Antibody swaps against a STAS domain-containing protein

A tryptophan on a helix is the most distinctive residue of this site on a STAS domain-containing protein from Planctomycetaceae. The binder is an antibody Fv. All structures and outcomes here are computer predictions, with nothing measured.

Target: MSTLQCTEPQTSLRVIELLSLPSEEIDAQFRQMEEVEIIDFGHVESVTSWFIASLAKSLLERTSSSPELQIVSTTDQVQRTLTACGLSEFIN

Starting design: VH: QVQLQESGPGLVKPSETLSLTCTVSGSTSKFDLYHWVRQPPGKGLEGLGVIFLKNLTFYNSALMSRVTISKDNSKSQVSLKMSSLTAADTAVYYCARFDFDTGNDVWGQGTTVTVSS VL: DIQMTQSPSSLSASLGDRVTISCSASQGINNMLNWYQQKPDGTVKLLIYYASKLQSGVPSRFSGSGSGTDYTLTISSLQPEDIATYYCQQDYDLPATFGGGTKLEIK

Here is the predicted structure of the unmutated complex.
């Protein structure tokens, strides 16, 4: 007899899992990031320009009531792209 | 409504640098994407590059060593510079704005650039 | 850069005909595919975005379909004002790249 698990709201987003989704679902995830505290780029070598632009827009639209957010586990390439978008303050 | 107008020289000599300006008027967003696209005579459209936000740029890989796109928000202008011109760079040059949220876009009329000695 | 292959390069059809134009991408583009119309005077207008969504003000005889690498523009009943060259364009991985174009003429 299997035990049902109660899923808690996510405070950590793993980019490698997002990249497996259709673009519409990725965009929907970015619109629902109010409680996200960590965006984790572990195992991600590169992303499409659309992905980065969509992420940048979502981060720049966050309000001061959102929790502090950090982007972790980035490659040098991803870090340079985020810095060009003005998002270096989020990189840990 | 957003309106775009390209401006720049009509005639340029080979080996020189092309400078074009796209003047943007109307209701814009900081999340608009701006494209430069060209069309050589009798040929199709060729994307040159894109600028998003302050300085996030993506260039056509065949041209990236010669092309720079920049934005001046205080003047509502998007600029294209292209160095080392040859006759193959003769084309109509368009700027276009893409609204990231709606998929709506707007194109300028285009400006003709002729590269000739 | 993602290569876009468009076919046919030219097409001649009668008024009222159903017209289809094909576009193939060198890799999956996740429906980030646009269709543009360029009139003979050079004016460029977006018809379809996100593979199948009709731009505001575009007649409903235009439709788009497809997924993955393969996409289609359809004109259900050709009208005189549809004389133009049609381009597909991906914006999945920037810079946006265009197909070679399809010149549409009326017989």

Numbering runs sequentially along each chain. Binder residues are marked heavy-chain or light-chain, and unmarked residues are the target's. Each candidate is made from, and compared with, the current lead, which is initially the starting design.

1. Problem: Rate heavy-chain L56M as a modification to binding. Solution: Beneficial, the model predicts. In CDR-H2, leucine rests against C85, while methionine touches both C85 and A53. Its longer, flexible side chain probably fits this nonpolar patch more fully. This candidate becomes the current lead.

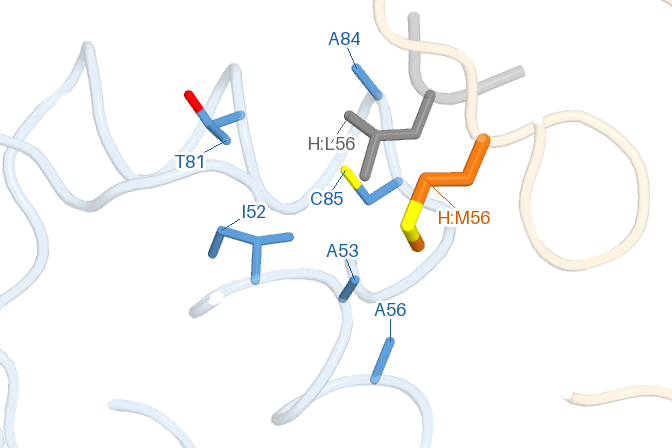
Heavy-chain L56M near target A53 and C85, with the old side chain gray, the new one orange and target residues blue. Throughout, dashed lines are the polar contacts of just the one model drawn; the description keeps to bonds found in a majority of the models.

2. Problem: Is light-chain D91G+Y92D expected to increase affinity? Solution: Yes, an increase is expected. In CDR-L3, position 91 only grazes W50 before and after. Aspartate at 92 keeps tyrosine's packing and backbone hydrogen bond with T48, adding a side-chain bond to T48 and a backbone bond with W50. Light-chain Y50 gains a bond to D27, while light-chain D93 loses one to the S49 backbone. A small polar group may suit the threonine, but neither swap can be credited alone. Both enter the current lead.

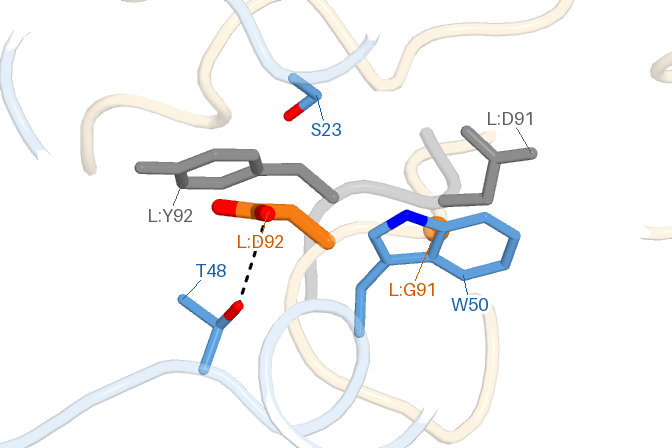
Light-chain D91G+Y92D beside target S23, T48 and W50.

3. Problem: True or false: light-chain N30S would cost some binding. Solution: False; predicted binding is retained. In CDR-L1, serine gives up asparagine's packing on P22 and its side-chain hydrogen bonds to S23 and the L21 backbone. Its own backbone still bonds to S23, and light-chain N31 takes up P22, which may compensate. The current lead stays.

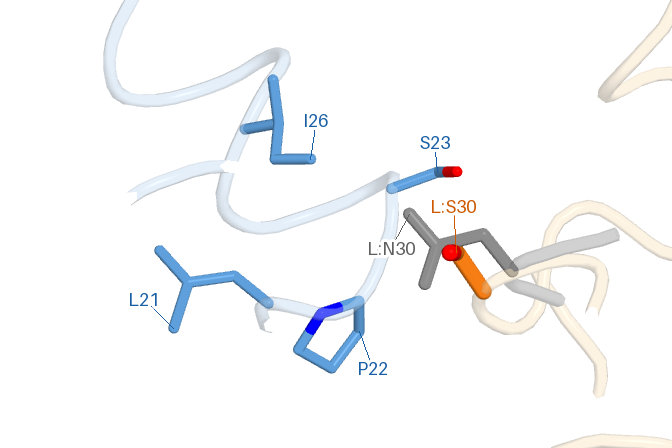
Light-chain N30S beside target L21, P22 and S23.

4. Problem: Tag heavy-chain F100L as better, worse or a tie. Solution: Worse, by prediction. This CDR-H3 phenylalanine lies against W50, A53, S54 and K57, whereas leucine keeps only A53 and K57. Heavy-chain F98 also loses W50. A broad ring seems to cover this helix face in a way leucine cannot. The swap is dropped.

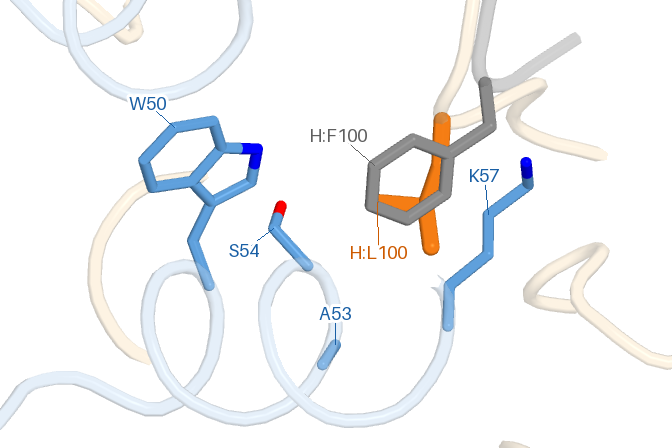
Heavy-chain F100L with target W50, A53, S54 and K57.

5. Problem: Explain briefly how light-chain N31G+D92L changes binding. Solution: It leaves predicted binding about as is. Asparagine 31 in CDR-L1 only brushes P22, and glycine makes no lasting contact. Leucine at 92 loses the hydrogen bonds to T48 but still packs there and keeps the backbone bond with W50. This suggests that a charge at 92 is dispensable, at least in this pairing. Neither swap is kept.

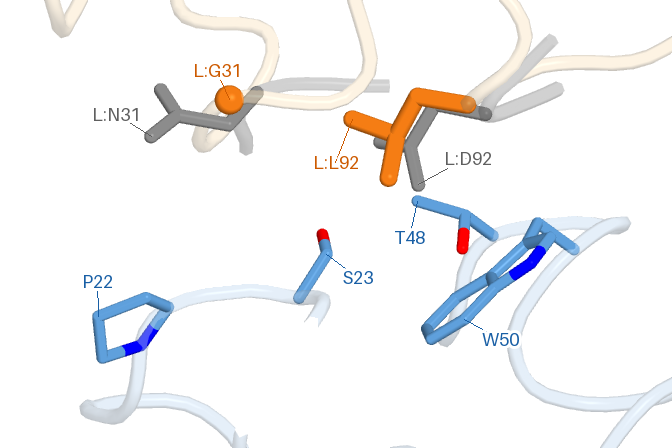
Light-chain N31G+D92L near target P22, T48 and W50.

6. Problem: Rate heavy-chain L53F + light-chain D92N as a modification to binding. Solution: Most likely harmful, as modelled. In CDR-H2, phenylalanine meets L60 just as leucine does. Asparagine at light-chain 92 trades the side-chain bond to T48 for one to S23 and keeps the other contacts. These modest changes do not explain the decline or show which swap causes it. The current lead stands.

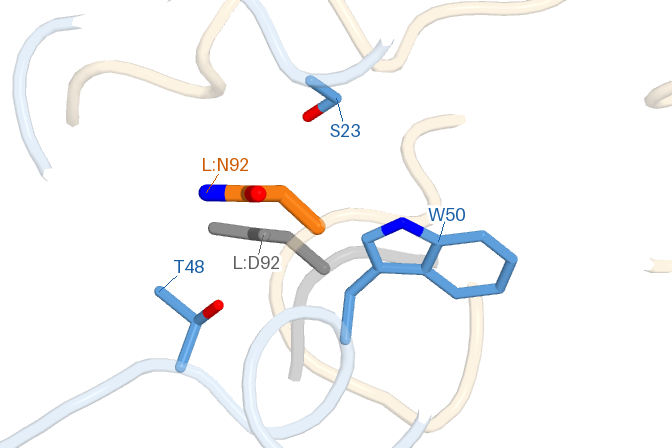
Light-chain D92N with target S23, T48 and W50.

7. Problem: Is heavy-chain F31L expected to increase affinity? Solution: No; a large decrease is expected. The CDR-H1 phenylalanine spans K57, L60 and E61, but leucine misses L60. Heavy-chain F98 also loses W50, and heavy-chain F100 loses S54. The ring's reach to L60 may help seat the neighbouring loops. Phenylalanine stays.

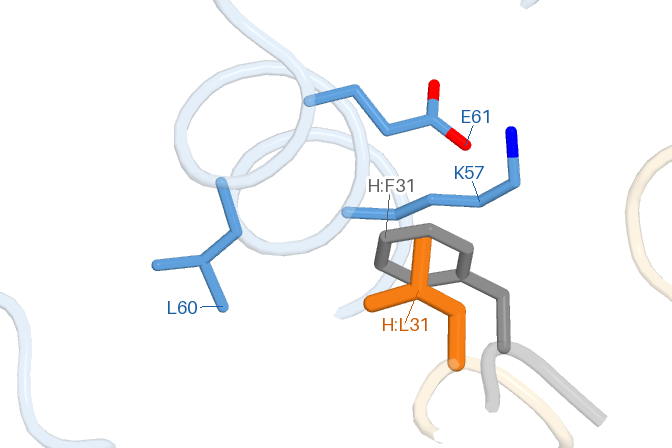
Heavy-chain F31L facing target K57, L60 and E61.

8. Problem: True or false: heavy-chain L33T+M56F would cost some binding. Solution: True, much of the predicted binding is lost. In the current lead, leucine 33 of CDR-H1 touches W50 and methionine 56 touches C85. The candidate cannot be placed reliably, so its contacts are unknown. Threonine may cover the tryptophan poorly, or a rigid ring may crowd C85. Both swaps are discarded.

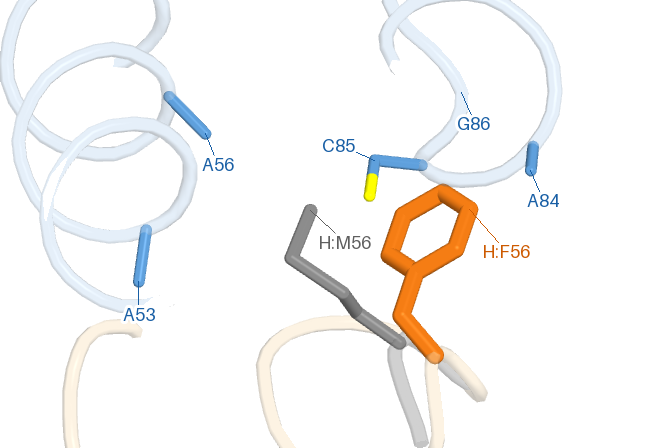
Heavy-chain M56F, laid onto the earlier design's pose, near target A53 and C85.

9. Problem: Tag light-chain D92G as better, worse or a tie. Solution: Worse, the model says. Glycine keeps the backbone bond to T48 but loses the side-chain bond, the packing and the backbone bond with W50. Light-chain Y50 also loses S23 and D27. Since leucine is tolerated in candidate 5, the likely cause is lost packing or a looser backbone, more than lost charge. Aspartate stays.

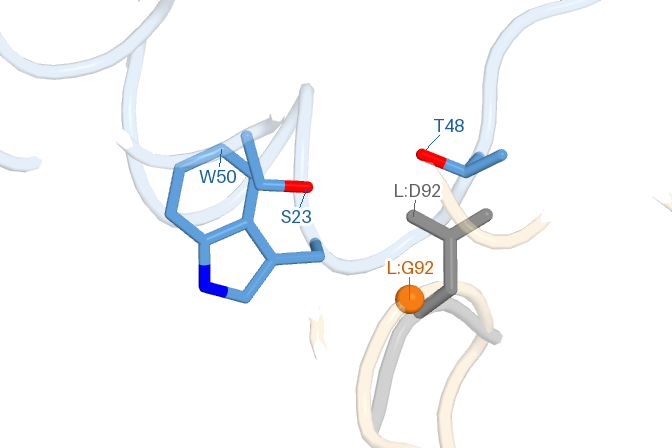
Light-chain D92G near target T48 and W50.

10. Problem: Explain briefly how heavy-chain F100Q + light-chain N30D changes binding. Solution: It severely erodes predicted binding, and no trustworthy pose emerges. Glutamine replaces the ring lying on W50 and its helix with a polar group. Aspartate lacks the amide that lets asparagine donate a hydrogen bond to the L21 backbone. Candidate 4 makes the missing ring a plausible cause, but either swap could contribute. Neither is kept.

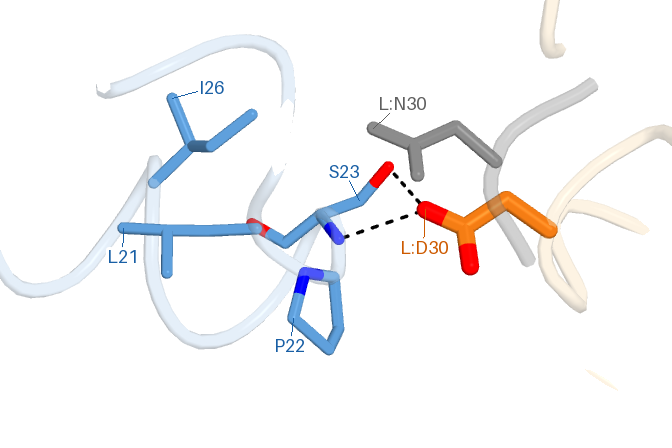
Light-chain N30D with target L21, P22 and S23.

11. Problem: Rate heavy-chain F100V as a modification to binding. Solution: Very harmful, by prediction. Valine touches A53 and S54 but reaches neither W50 nor K57. Heavy-chain F98 again loses W50, and heavy-chain D101 comes near the like-charged D27. Together with leucine, this suggests that the position needs size and a flat surface as well as nonpolar character. The current lead is unchanged.

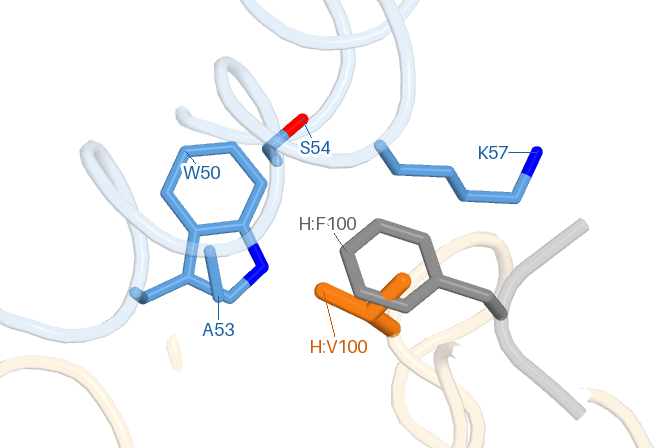
Heavy-chain F100V against target W50, A53, S54 and K57.

12. Problem: Is heavy-chain F52E+D101W expected to increase affinity? Solution: No; a steep decrease is expected, and the pose is too uncertain to read. Glutamate puts a charge where the CDR-H2 phenylalanine covers nonpolar A53. Tryptophan removes the CDR-H3 aspartate's salt bridge with K57, along with its unfavorable closeness to E61, and adds bulk. Either swap could be responsible, and both are dropped.

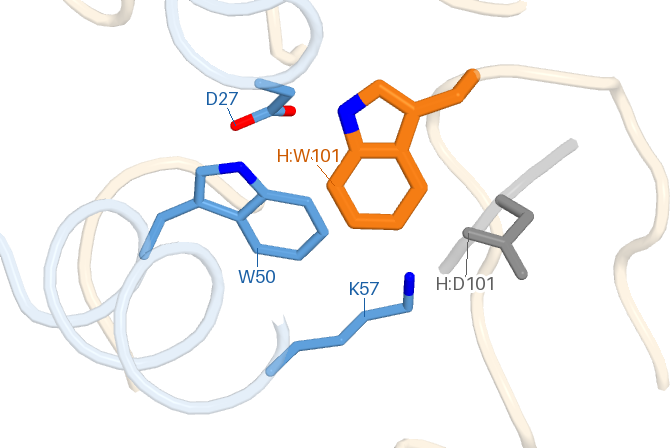
Heavy-chain D101W, laid onto the earlier design's pose, near target D27, W50 and K57.

13. Problem: True or false: heavy-chain M56F+F98G would cost some binding. Solution: True, with a large predicted loss and no dependable pose. Glycine removes a CDR-H3 ring that rests on W50, while phenylalanine replaces the pliable methionine at C85. As in candidate 8, heavy-chain M56F comes with the replacement of a residue touching W50, so its own effect is unresolved. The current lead holds.

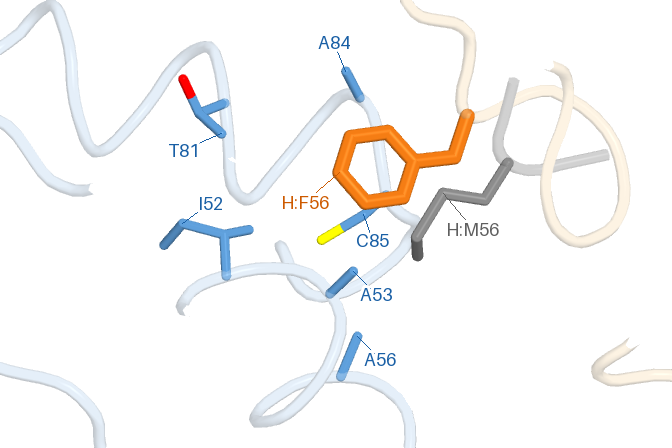
Heavy-chain M56F near target A53, A56 and C85.

14. Problem: Tag heavy-chain G103N as better, worse or a tie. Solution: Better, as computed. Neither glycine nor asparagine at this CDR-H3 position makes a lasting contact with the target, so contacts do not explain the gain. Asparagine might steady the loop, since it allows less backbone freedom than glycine. This candidate becomes the current lead.

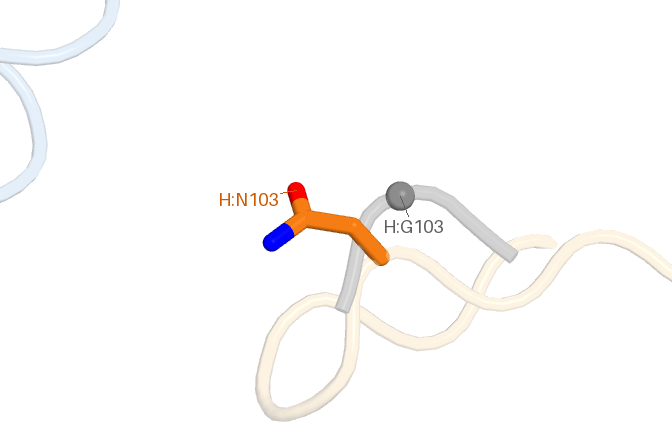
Heavy-chain G103N, with no target residue close enough to be drawn.

15. Problem: Explain briefly how light-chain K53R changes binding. Solution: It leaves modelled binding essentially as is. In CDR-L2, lysine and arginine both lie against E24 and form a salt bridge with it. Either long, positive side chain appears to serve. Lysine stays.

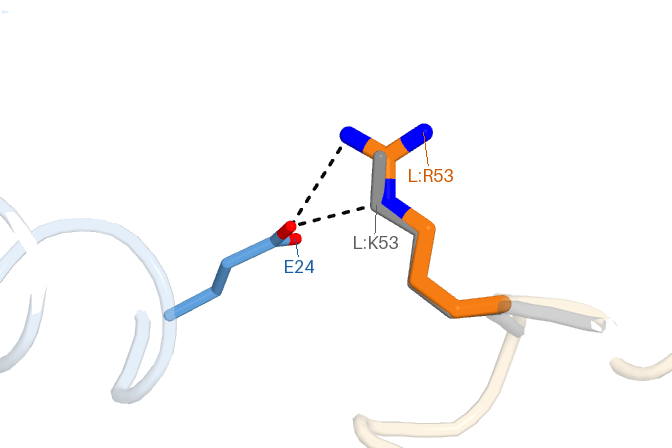
Light-chain K53R beside target E24.

16. Problem: Rate heavy-chain F31H + light-chain Y50F as a modification to binding. Solution: Harmful, the model predicts. Histidine keeps K57 and E61 and adds a hydrogen bond to E61, but misses L60, as leucine does in candidate 7. In CDR-L2, phenylalanine keeps E24 but loses S23 and, lacking tyrosine's hydroxyl, the bond to D27. Either change could account for the decline, and neither swap is kept.

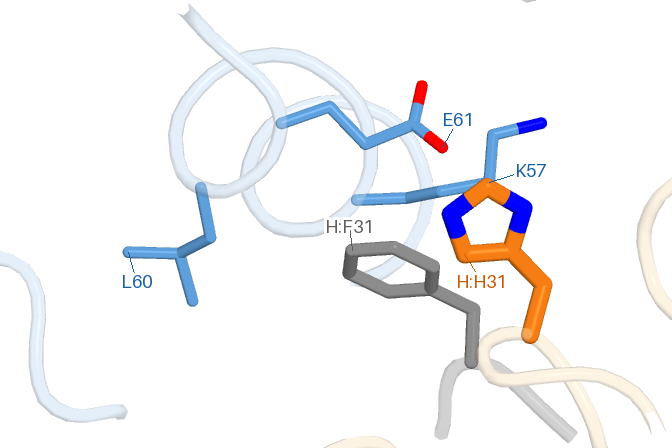
Heavy-chain F31H facing target K57, L60 and E61.

The best design overall is candidate 14, carrying heavy-chain L56M+G103N and light-chain D91G+Y92D. Its predicted binding is far better than that of the starting design, with moderate confidence in the modelled interface.

Final design: VH: QVQLQESGPGLVKPSETLSLTCTVSGSTSKFDLYHWVRQPPGKGLEGLGVIFLKNMTFYNSALMSRVTISKDNSKSQVSLKMSSLTAADTAVYYCARFDFDTNNDVWGQGTTVTVSS VL: DIQMTQSPSSLSASLGDRVTISCSASQGINNMLNWYQQKPDGTVKLLIYYASKLQSGVPSRFSGSGSGTDYTLTISSLQPEDIATYYCQQGDDLPATFGGGTKLEIK

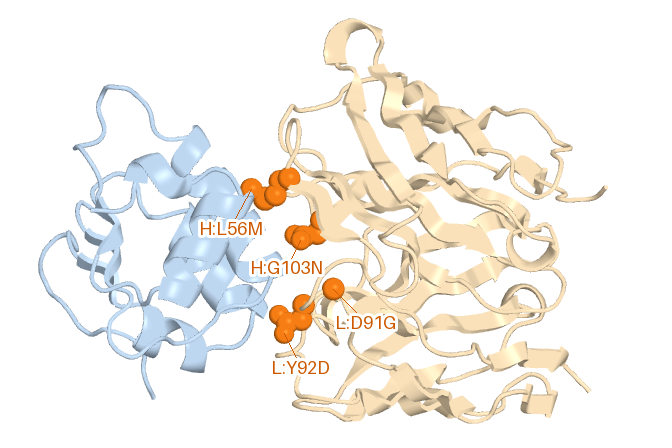
The whole final complex, with the target pale blue, the binder pale orange and side chains that differ from the start as orange spheres.

What does this target want from a binder? The predictions favor aromatic and nonpolar cover along the helix running from W50 to E61. The clearest preferences are phenylalanine at heavy-chain 100, across W50, A53, S54 and K57, and at heavy-chain 31, where it reaches L60. Methionine is favored over leucine at heavy-chain 56, beside A53 and C85. Heavy-chain F98 on W50, F52 on A53, L53 on L60 and the D101 salt bridge to K57 complete this face, though each is changed only alongside another swap. Away from the target, asparagine is preferred to glycine at heavy-chain 103.

The light chain serves the more polar edge. Here the predictions favor a side chain at light-chain 92 that packs on T48 while its backbone bonds with W50, as with aspartate or leucine, both seen with glycine at light-chain 91. Light-chain 30 accepts asparagine or serine beside S23, light-chain 53 accepts lysine or arginine opposite E24, and light-chain Y50 supplies a hydroxyl to D27. They argue against smaller aliphatic residues at heavy-chain 31 and 100, against glycine at light-chain 92 and, less certainly, against thinning the cover on W50 or placing a charge against A53.